# Substitutions in a helical minibinder against dihydrodipicolinate reductase

The surface covered by this binder was mostly β-strand, bordered by loops and a short stretch of helix. Small hydrophobic side chains, chiefly alanine and valine, were spread along the strands, with polar and charged groups among and around them. The target was a Roseobacteraceae protein annotated as dihydrodipicolinate reductase, and the sequence used may represent only one domain of it.

Target sequence: MKSFVKLTAVTCVALGTAMAAEAKDIKKENQFLDAVAGKTLSGNEAILVISADGKLTGKLKDGRKVAGAWVWSKRFWCRNLVVGGKALPQDCQTVSLDGDQVTFIRNKGKGDSGGTYTITN

Starting minibinder, 75 residues: SAFRERAEAAVRAFFEAILGFLDREEDPGERERSKARARRMERRFLRLVRRAMRKGASREEVSSLFLRLFNRALQ

The two are predicted to dock like this:
Amino acid sequence: MKSFVKLTAVTCVALGTAMAAEAKDIKKENQFLDAVAGKTLSGNEAILVISADGKLTGKLKDGRKVAGAWVWSKRFWCRNLVVGGKALPQDCQTVSLDGDQVTFIRNKGKGDSGGTYTITN
Amino acid sequence: SAFRERAEAAVRAFFEAILGFLDREEDPGERERSKARARRMERRFLRLVRRAMRKGASREEVSSLFLRLFNRALQ
Repeated sequence: MKSFVKLTAVTCVALGTAMAAEAKDIKKENQFLDAVAGKTLSGNEAILVISADGKLTGKLKDGRKVAGAWVWSKRFWCRNLVVGGKALPQDCQTVSLDGDQVTFIRNKGKGDSGGTYTITN
Repeated sequence: SAFRERAEAAVRAFFEAILGFLDREEDPGERERSKARARRMERRFLRLVRRAMRKGASREEVSSLFLRLFNRALQ
């Protein structure tokens, strides 16, 4: 008995439609930590470091220092910051990733941009 | 536990930031009074967080507590 495999034209292209190009919402703390924790976030207005222990540090483009704390609550990244000696209102934000970029949207995703940062390190 | 240590570190990180900015107050008397208030508040926050964890608070309940405490500290 001789079984021969005919050359089959492989037409399995159905998986190419799963679009990896879309931004992905981060809804769990471990996903956030894996992507962001301890890395440098570089944006147009600021450079930030978000540490796994709940610390946030950074500097604005104009030289003012940013410091504060964050916690993950439900599906949101929530933070309390002091910028240049002045406290900002507390805010909880949605987080999304698009390749090496992370975007925060204020007011639980219903507000203005909280910033888009390129993740390095 | 690792969660307990991380929760306490978050309180300390927040107050480290506050104390750093209070060092910029030029009046030495006001600077020291403000720093003393901040240190008392930090101790209170640590006690509240530790108590919640001893009573079995979930991670979400501790996060909610953090949000309330930190928001009050900035008012």

All structures and binding outcomes described here came from computation, and none was measured.

The binder met the target with its first and third helices. On helix 1, Arg6 and Glu16 formed salt bridges with target Glu29 and Lys55, respectively, while Ala13, Phe14, Ala17 and Phe21 supplied packing. On helix 3, Glu60 and Ser63 hydrogen-bonded to the target segment from Trp72 to Lys74, and Phe66, Leu67, Phe70, Asn71 and Leu74 lay against the strands and an adjoining loop. Each variant carried one substitution and was compared with the parent sequence, meaning the best design at that point.

## F14E

Replacing Phe14 in helix 1 with glutamate gave a large predicted loss. The phenylalanine ring had rested on target Ala69, a small hydrophobic strand residue, and the variant could not be placed on the target with confidence. A carboxylate there would probably have had to shed water without finding a compensating charge. Phe14 was retained.

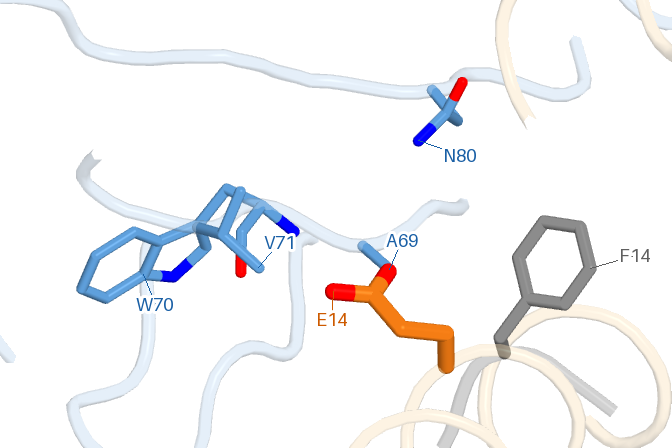
F14E is shown with target Ala69, Trp70, Val71 and Asn80, with the old side chain in gray, the new one in orange and the target residues in blue. Dashes in these pictures mark polar contacts in a single prediction; a bond that most other predictions lack is treated as absent in the text.

## S64E

The helix 3 variant S64E ranked far better than the parent sequence. Ser64 had made no consistent contact with the target, whereas the longer glutamate just reached target Ser73 and Lys74. An acidic group near that lysine may have been electrostatically favorable, although such light contact did not fully explain so large a gain. Glu64 was carried forward.

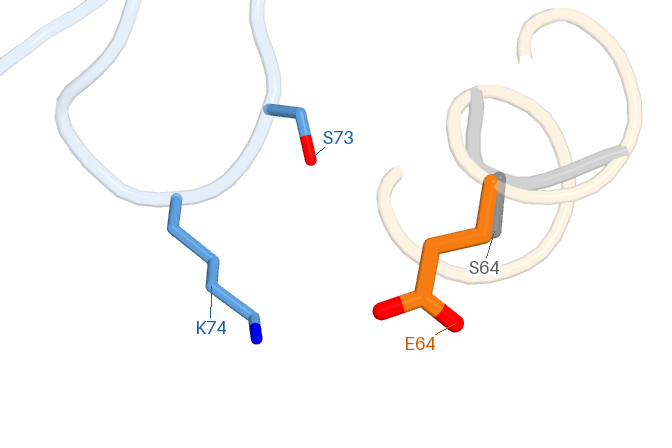
S64E is shown beside target Ser73 and Lys74.

## E60S

With E60S, one turn earlier in helix 3, predicted affinity was much lower. Glu60 had lain against target Ser73 and Lys74, hydrogen-bonding to the serine and to the lysine backbone. Serine at position 60 kept no stable contact, presumably because it was too short to span the gap. The parent sequence kept Glu60.

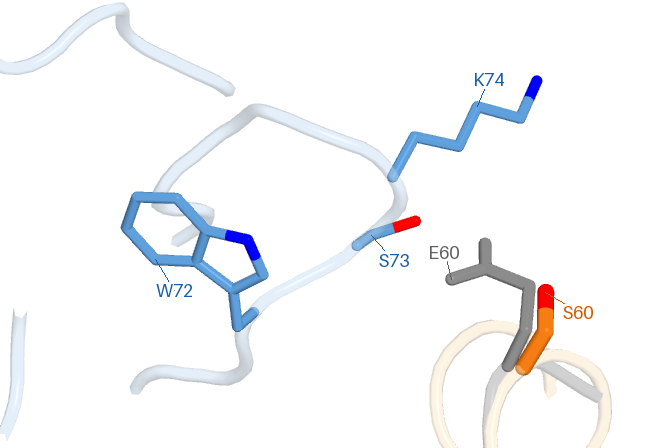
E60S is shown with target Trp72, Ser73 and Lys74.

## R6E

The charge reversal R6E, near the start of helix 1, ranked far worse. Arg6 had paired with target Glu29 and leaned against target Asp53, but the variant yielded no reliable binding arrangement. The likely cause was that the substitution both removed a salt bridge and brought a negative charge toward acidic target residues. It was not carried forward.

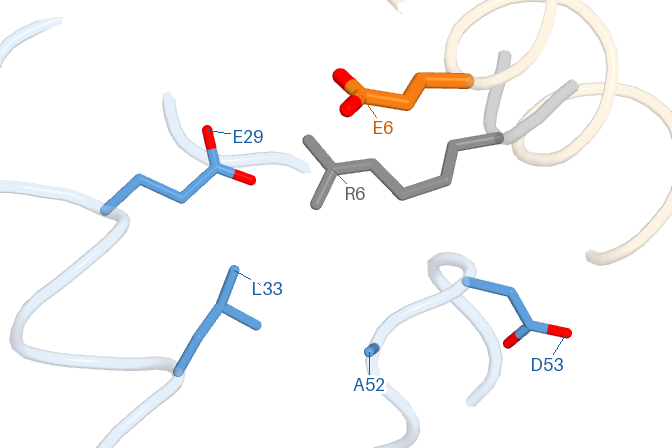
R6E is shown with target Glu29, Leu33, Ala52 and Asp53.

## N71D

Changing Asn71 to aspartate, late in helix 3, produced a predicted loss. Both side chains sat against Gln90 in a target loop, so the contacts alone did not account for the difference. Aspartate has nearly the same shape as asparagine, but it is charged and lacks the amide hydrogen-bond donor, and either property may have mattered in this parent sequence. Asn71 stayed.

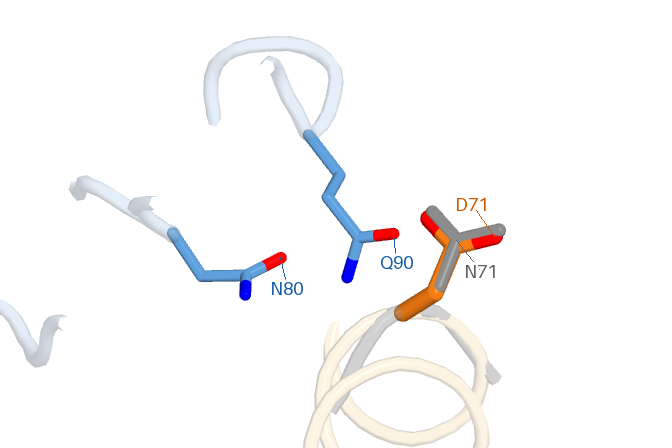
N71D is shown near target Asn80 and Gln90.

## E64G

Glycine in place of Glu64 lowered predicted affinity sharply. The glutamate had only grazed target Ser73 and Lys74, yet the glycine variant had no dependable placement on the target. Both serine and glycine therefore ranked well below glutamate here, which suggested that its reach or charge mattered. Glycine may also have destabilized helix 3. Glu64 remained in the parent sequence.

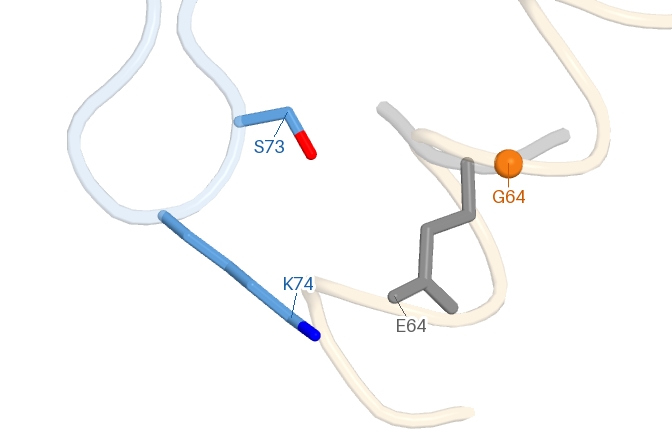
E64G is shown alongside target Ser73 and Lys74.

## L74F

At the end of helix 3, L74F ranked worse than the parent sequence. Leucine had fitted against target Asn80 and Ala87, while phenylalanine, despite being larger, made no persistent contact. The rigid ring perhaps could not settle where the branched aliphatic side chain had. Leu74 was kept.

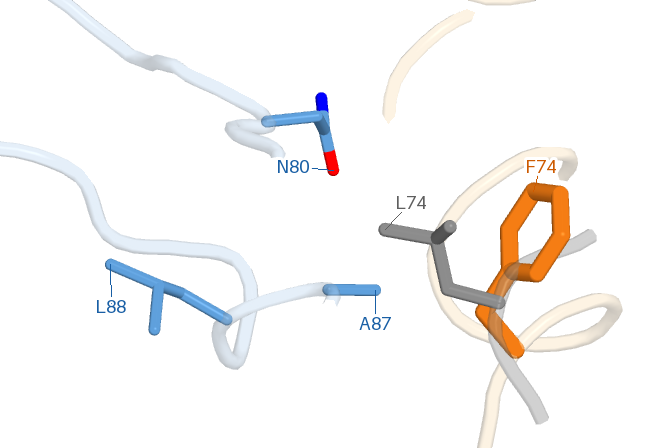
L74F is shown with target Asn80, Ala87 and Leu88.

## F21W

Enlarging Phe21 in helix 1 to tryptophan led to a predicted loss. Either ring covered target Val82, Gly84 and Gly85, so the extra bulk reached no new partner. In the variant, binder Arg24 also came close to target Lys65, and repulsion between these positive charges may have contributed to the result. The parent sequence was unchanged.

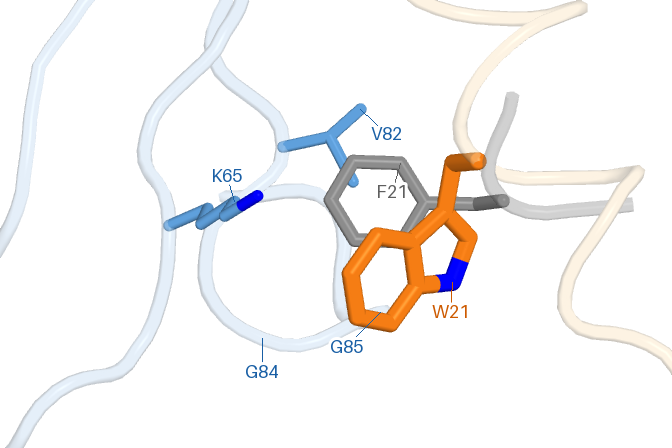
F21W is shown with target Lys65, Val82, Gly84 and Gly85.

## L67V

Predicted affinity was far lower for L67V, in the middle of helix 3. Leu67 had nestled against target Val71, Cys78 and Gln90, and its backbone had hydrogen-bonded to that glutamine. No convincing complex emerged with valine. Being shorter and β-branched, valine probably could not fill the same space, and it is also less favorable in a helix. Leu67 was retained.

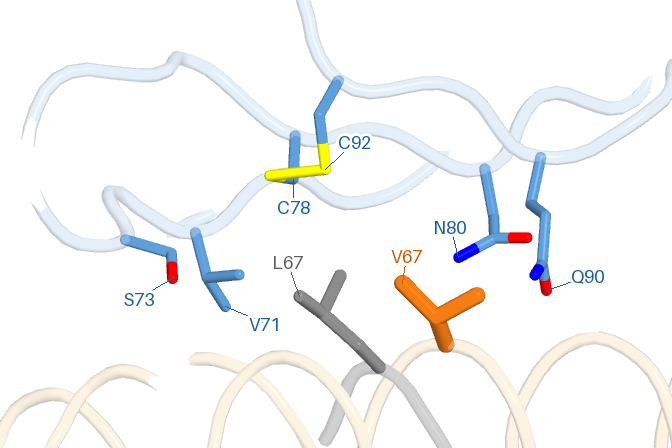
L67V is shown among target Val71, Ser73, Cys78, Asn80, Gln90 and Cys92.

## A9G

Replacing Ala9 in helix 1 with glycine gave a predicted gain. The alanine had pressed against target Asp53, which glycine only brushed. Elsewhere, binder Arg6 gained contact with target Trp70, binder Ala17 reached target Val82, and binder Asn71 formed a hydrogen bond to target Gln90, while binder Phe14 lost its contact with target Ala69.

Because these changes involved both helices, removing the methyl group may have let the whole binder seat itself slightly differently, outweighing the usual cost of glycine in a helix. Gly9 joined Glu64 in the parent sequence.

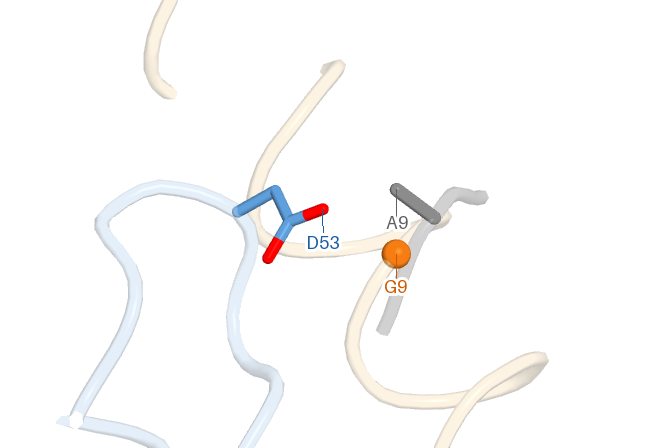
A9G is shown next to target Asp53.

## E5K

The helix 1 charge reversal E5K left predicted affinity about the same. Glutamate and lysine each made only glancing contact with target Asp53, and the variant lost the hydrogen bond between binder Asn71 and target Gln90. Lysine might have been expected to suit a nearby aspartate, but position 5 was probably too exposed to solvent for its charge to count for much. Glu5 stayed.

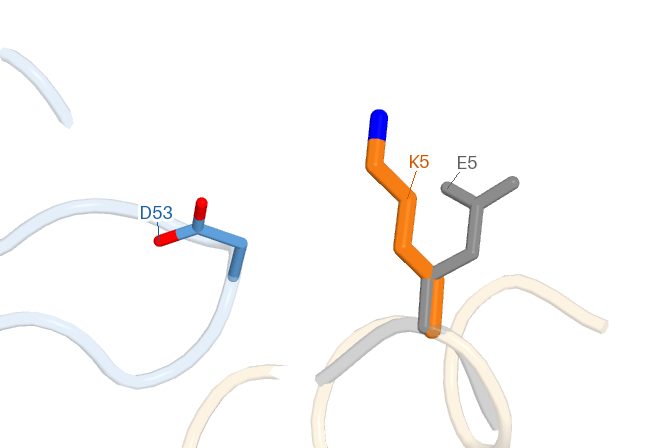
E5K is shown with target Asp53.

## R6E in the Gly9 background

Made in the parent sequence that now carried Gly9, R6E again caused a large predicted loss. Here Arg6 had formed its salt bridge to target Glu29 while lying against target Leu33, Ala52, Asp53 and Trp70. With glutamate, the position of the binder became uncertain. Agreement across the two backgrounds supported the inference that this site favored a long, positively charged side chain, and Arg6 was kept.

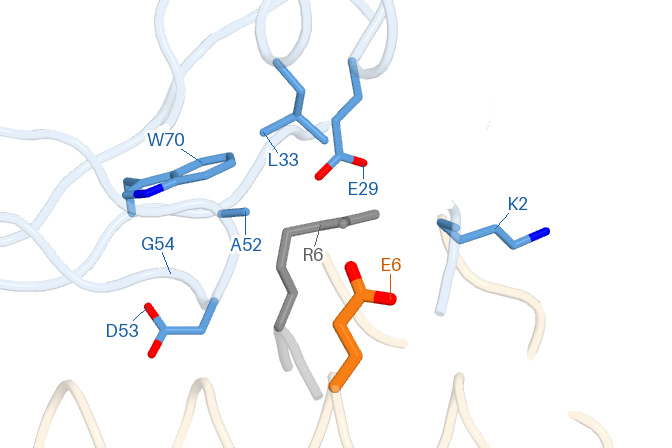
R6E is shown with nearby target residues including Glu29, Leu33, Ala52, Asp53 and Trp70.

## F21D

The variant with aspartate in place of Phe21 ranked about level with the parent sequence. In this background the ring had rested only on target Gly85, and aspartate touched both Gly85 and Val82 of the target. Binder Phe70 lost its contact with target Asn80, and binder Asn71 lost its hydrogen bond to target Gln90.

Tolerance of so different a side chain suggested that the ring contributed little by this stage. The earlier loss with tryptophan may thus have reflected its bulk or its effect on neighboring residues. With no advantage from aspartate, Phe21 remained.

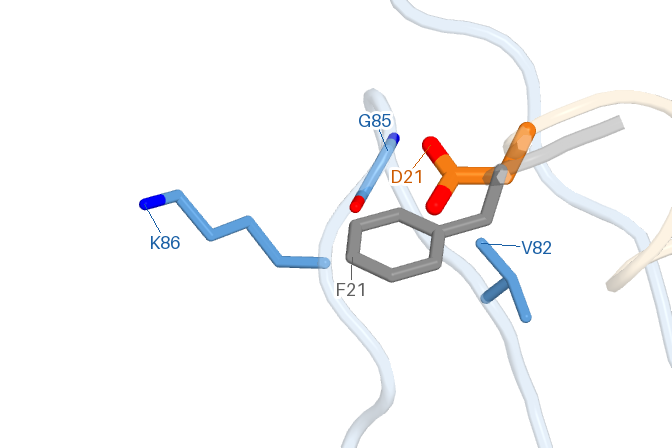
F21D is shown with target Val82, Gly85 and Lys86.

## N71D in the Gly9 background

When N71D was made alongside Gly9, predicted affinity was essentially unchanged. Asn71 had packed against target Gln90 and hydrogen-bonded to it, whereas aspartate scarcely reached it. Binder Phe70 also lost contact with target Asn80. These contacts did not explain why a substitution that had ranked worse earlier was now neutral. Aspartate had helped in neither background, and Asn71 was retained.

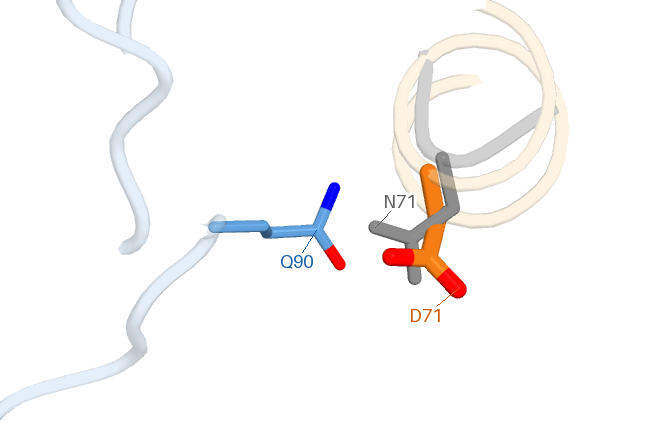
N71D is shown beside target Gln90.

## F66I

Exchanging Phe66 in helix 3 for isoleucine brought a large predicted gain. Both residues packed against target Val71, and the new contact appeared elsewhere, as a hydrogen bond from binder Glu64 to target Ser73. The smaller side chain may have allowed helix 3 to sit more snugly on the strand and so brought the glutamate within range. Ile66 was carried forward with Gly9 and Glu64.

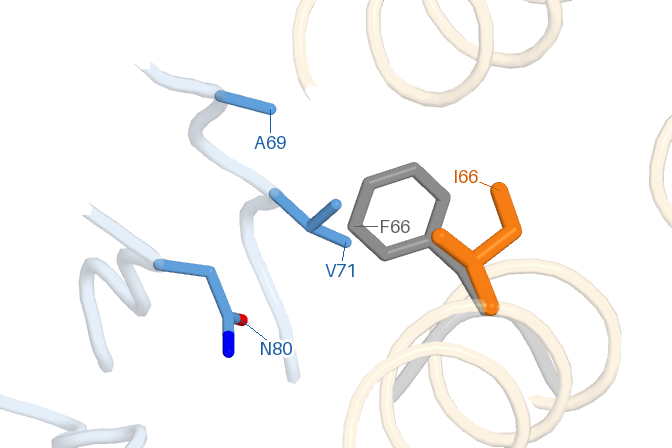
F66I is shown with target Ala69, Val71 and Asn80.

## E60D

Shortening Glu60 to aspartate made no appreciable difference to the ranking. Aspartate gave up the contacts with target Ser73 but still lay against target Lys74 and hydrogen-bonded to its backbone. Binder Ser63 meanwhile gained packing against target Val71 and Ser73. Set beside the large loss with E60S, this suggested that the important feature at position 60 was a carboxylate able to reach target Lys74. The parent sequence kept Glu60.

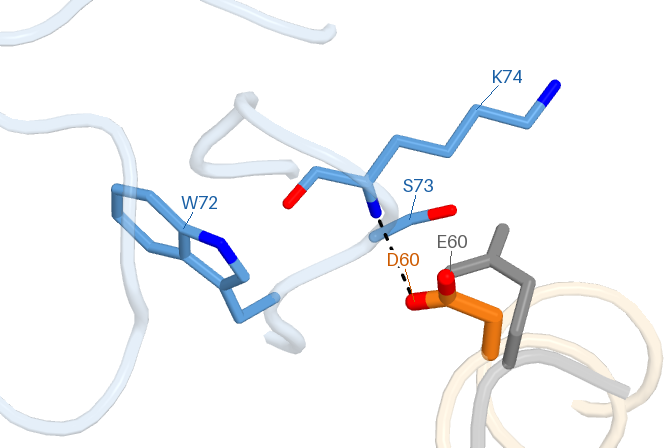
E60D is shown alongside target Trp72, Ser73 and Lys74.

## A9G/S64E/F66I

The best design overall combined A9G/S64E/F66I. It ranked far better than the starting design, and its interface was predicted with confidence.

Final sequence: SAFRERAEGAVRAFFEAILGFLDREEDPGERERSKARARRMERRFLRLVRRAMRKGASREEVSELILRLFNRALQ

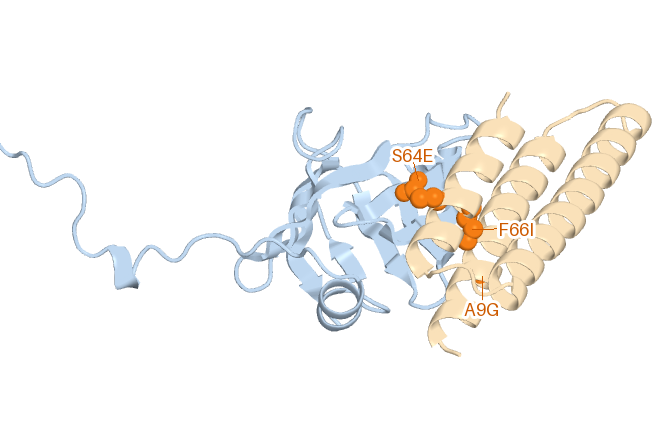
The whole final complex is shown with the target in pale blue, the binder in pale orange and the A9G/S64E/F66I positions as orange spheres.

## What the predictions favored on this target

On helix 1, the predictions favored arginine at position 6, paired with target Glu29 and packed against target Leu33 and Trp70. They preferred glycine to alanine at position 9, opposite target Asp53, and phenylalanine to glutamate at position 14, where the ring finally lay against target Asn80. The salt bridge from binder Glu16 to target Lys55 and the packing of binder Ala13, Ala17 and Phe70 were also part of the final interface, although no substitution tested them.

On helix 3, the predictions favored acidic side chains facing target Ser73 and Lys74, with glutamate or aspartate at position 60 and glutamate at position 64. Over target Val71 they favored aliphatic side chains of the appropriate shape, namely isoleucine at position 66 and leucine at position 67.

The substitutions most strongly disfavored were glutamate at binder position 6 or 14, small uncharged residues at 60 or 64, and valine at 67. Bulkier aromatic side chains at 21 and 74 carried smaller predicted penalties. Lysine at position 5 and aspartate at 21 were tolerated without benefit, and aspartate at 71 was neutral at best. Overall, predicted affinity was higher with complementary charges around the site and closely fitting hydrophobic side chains over the strands.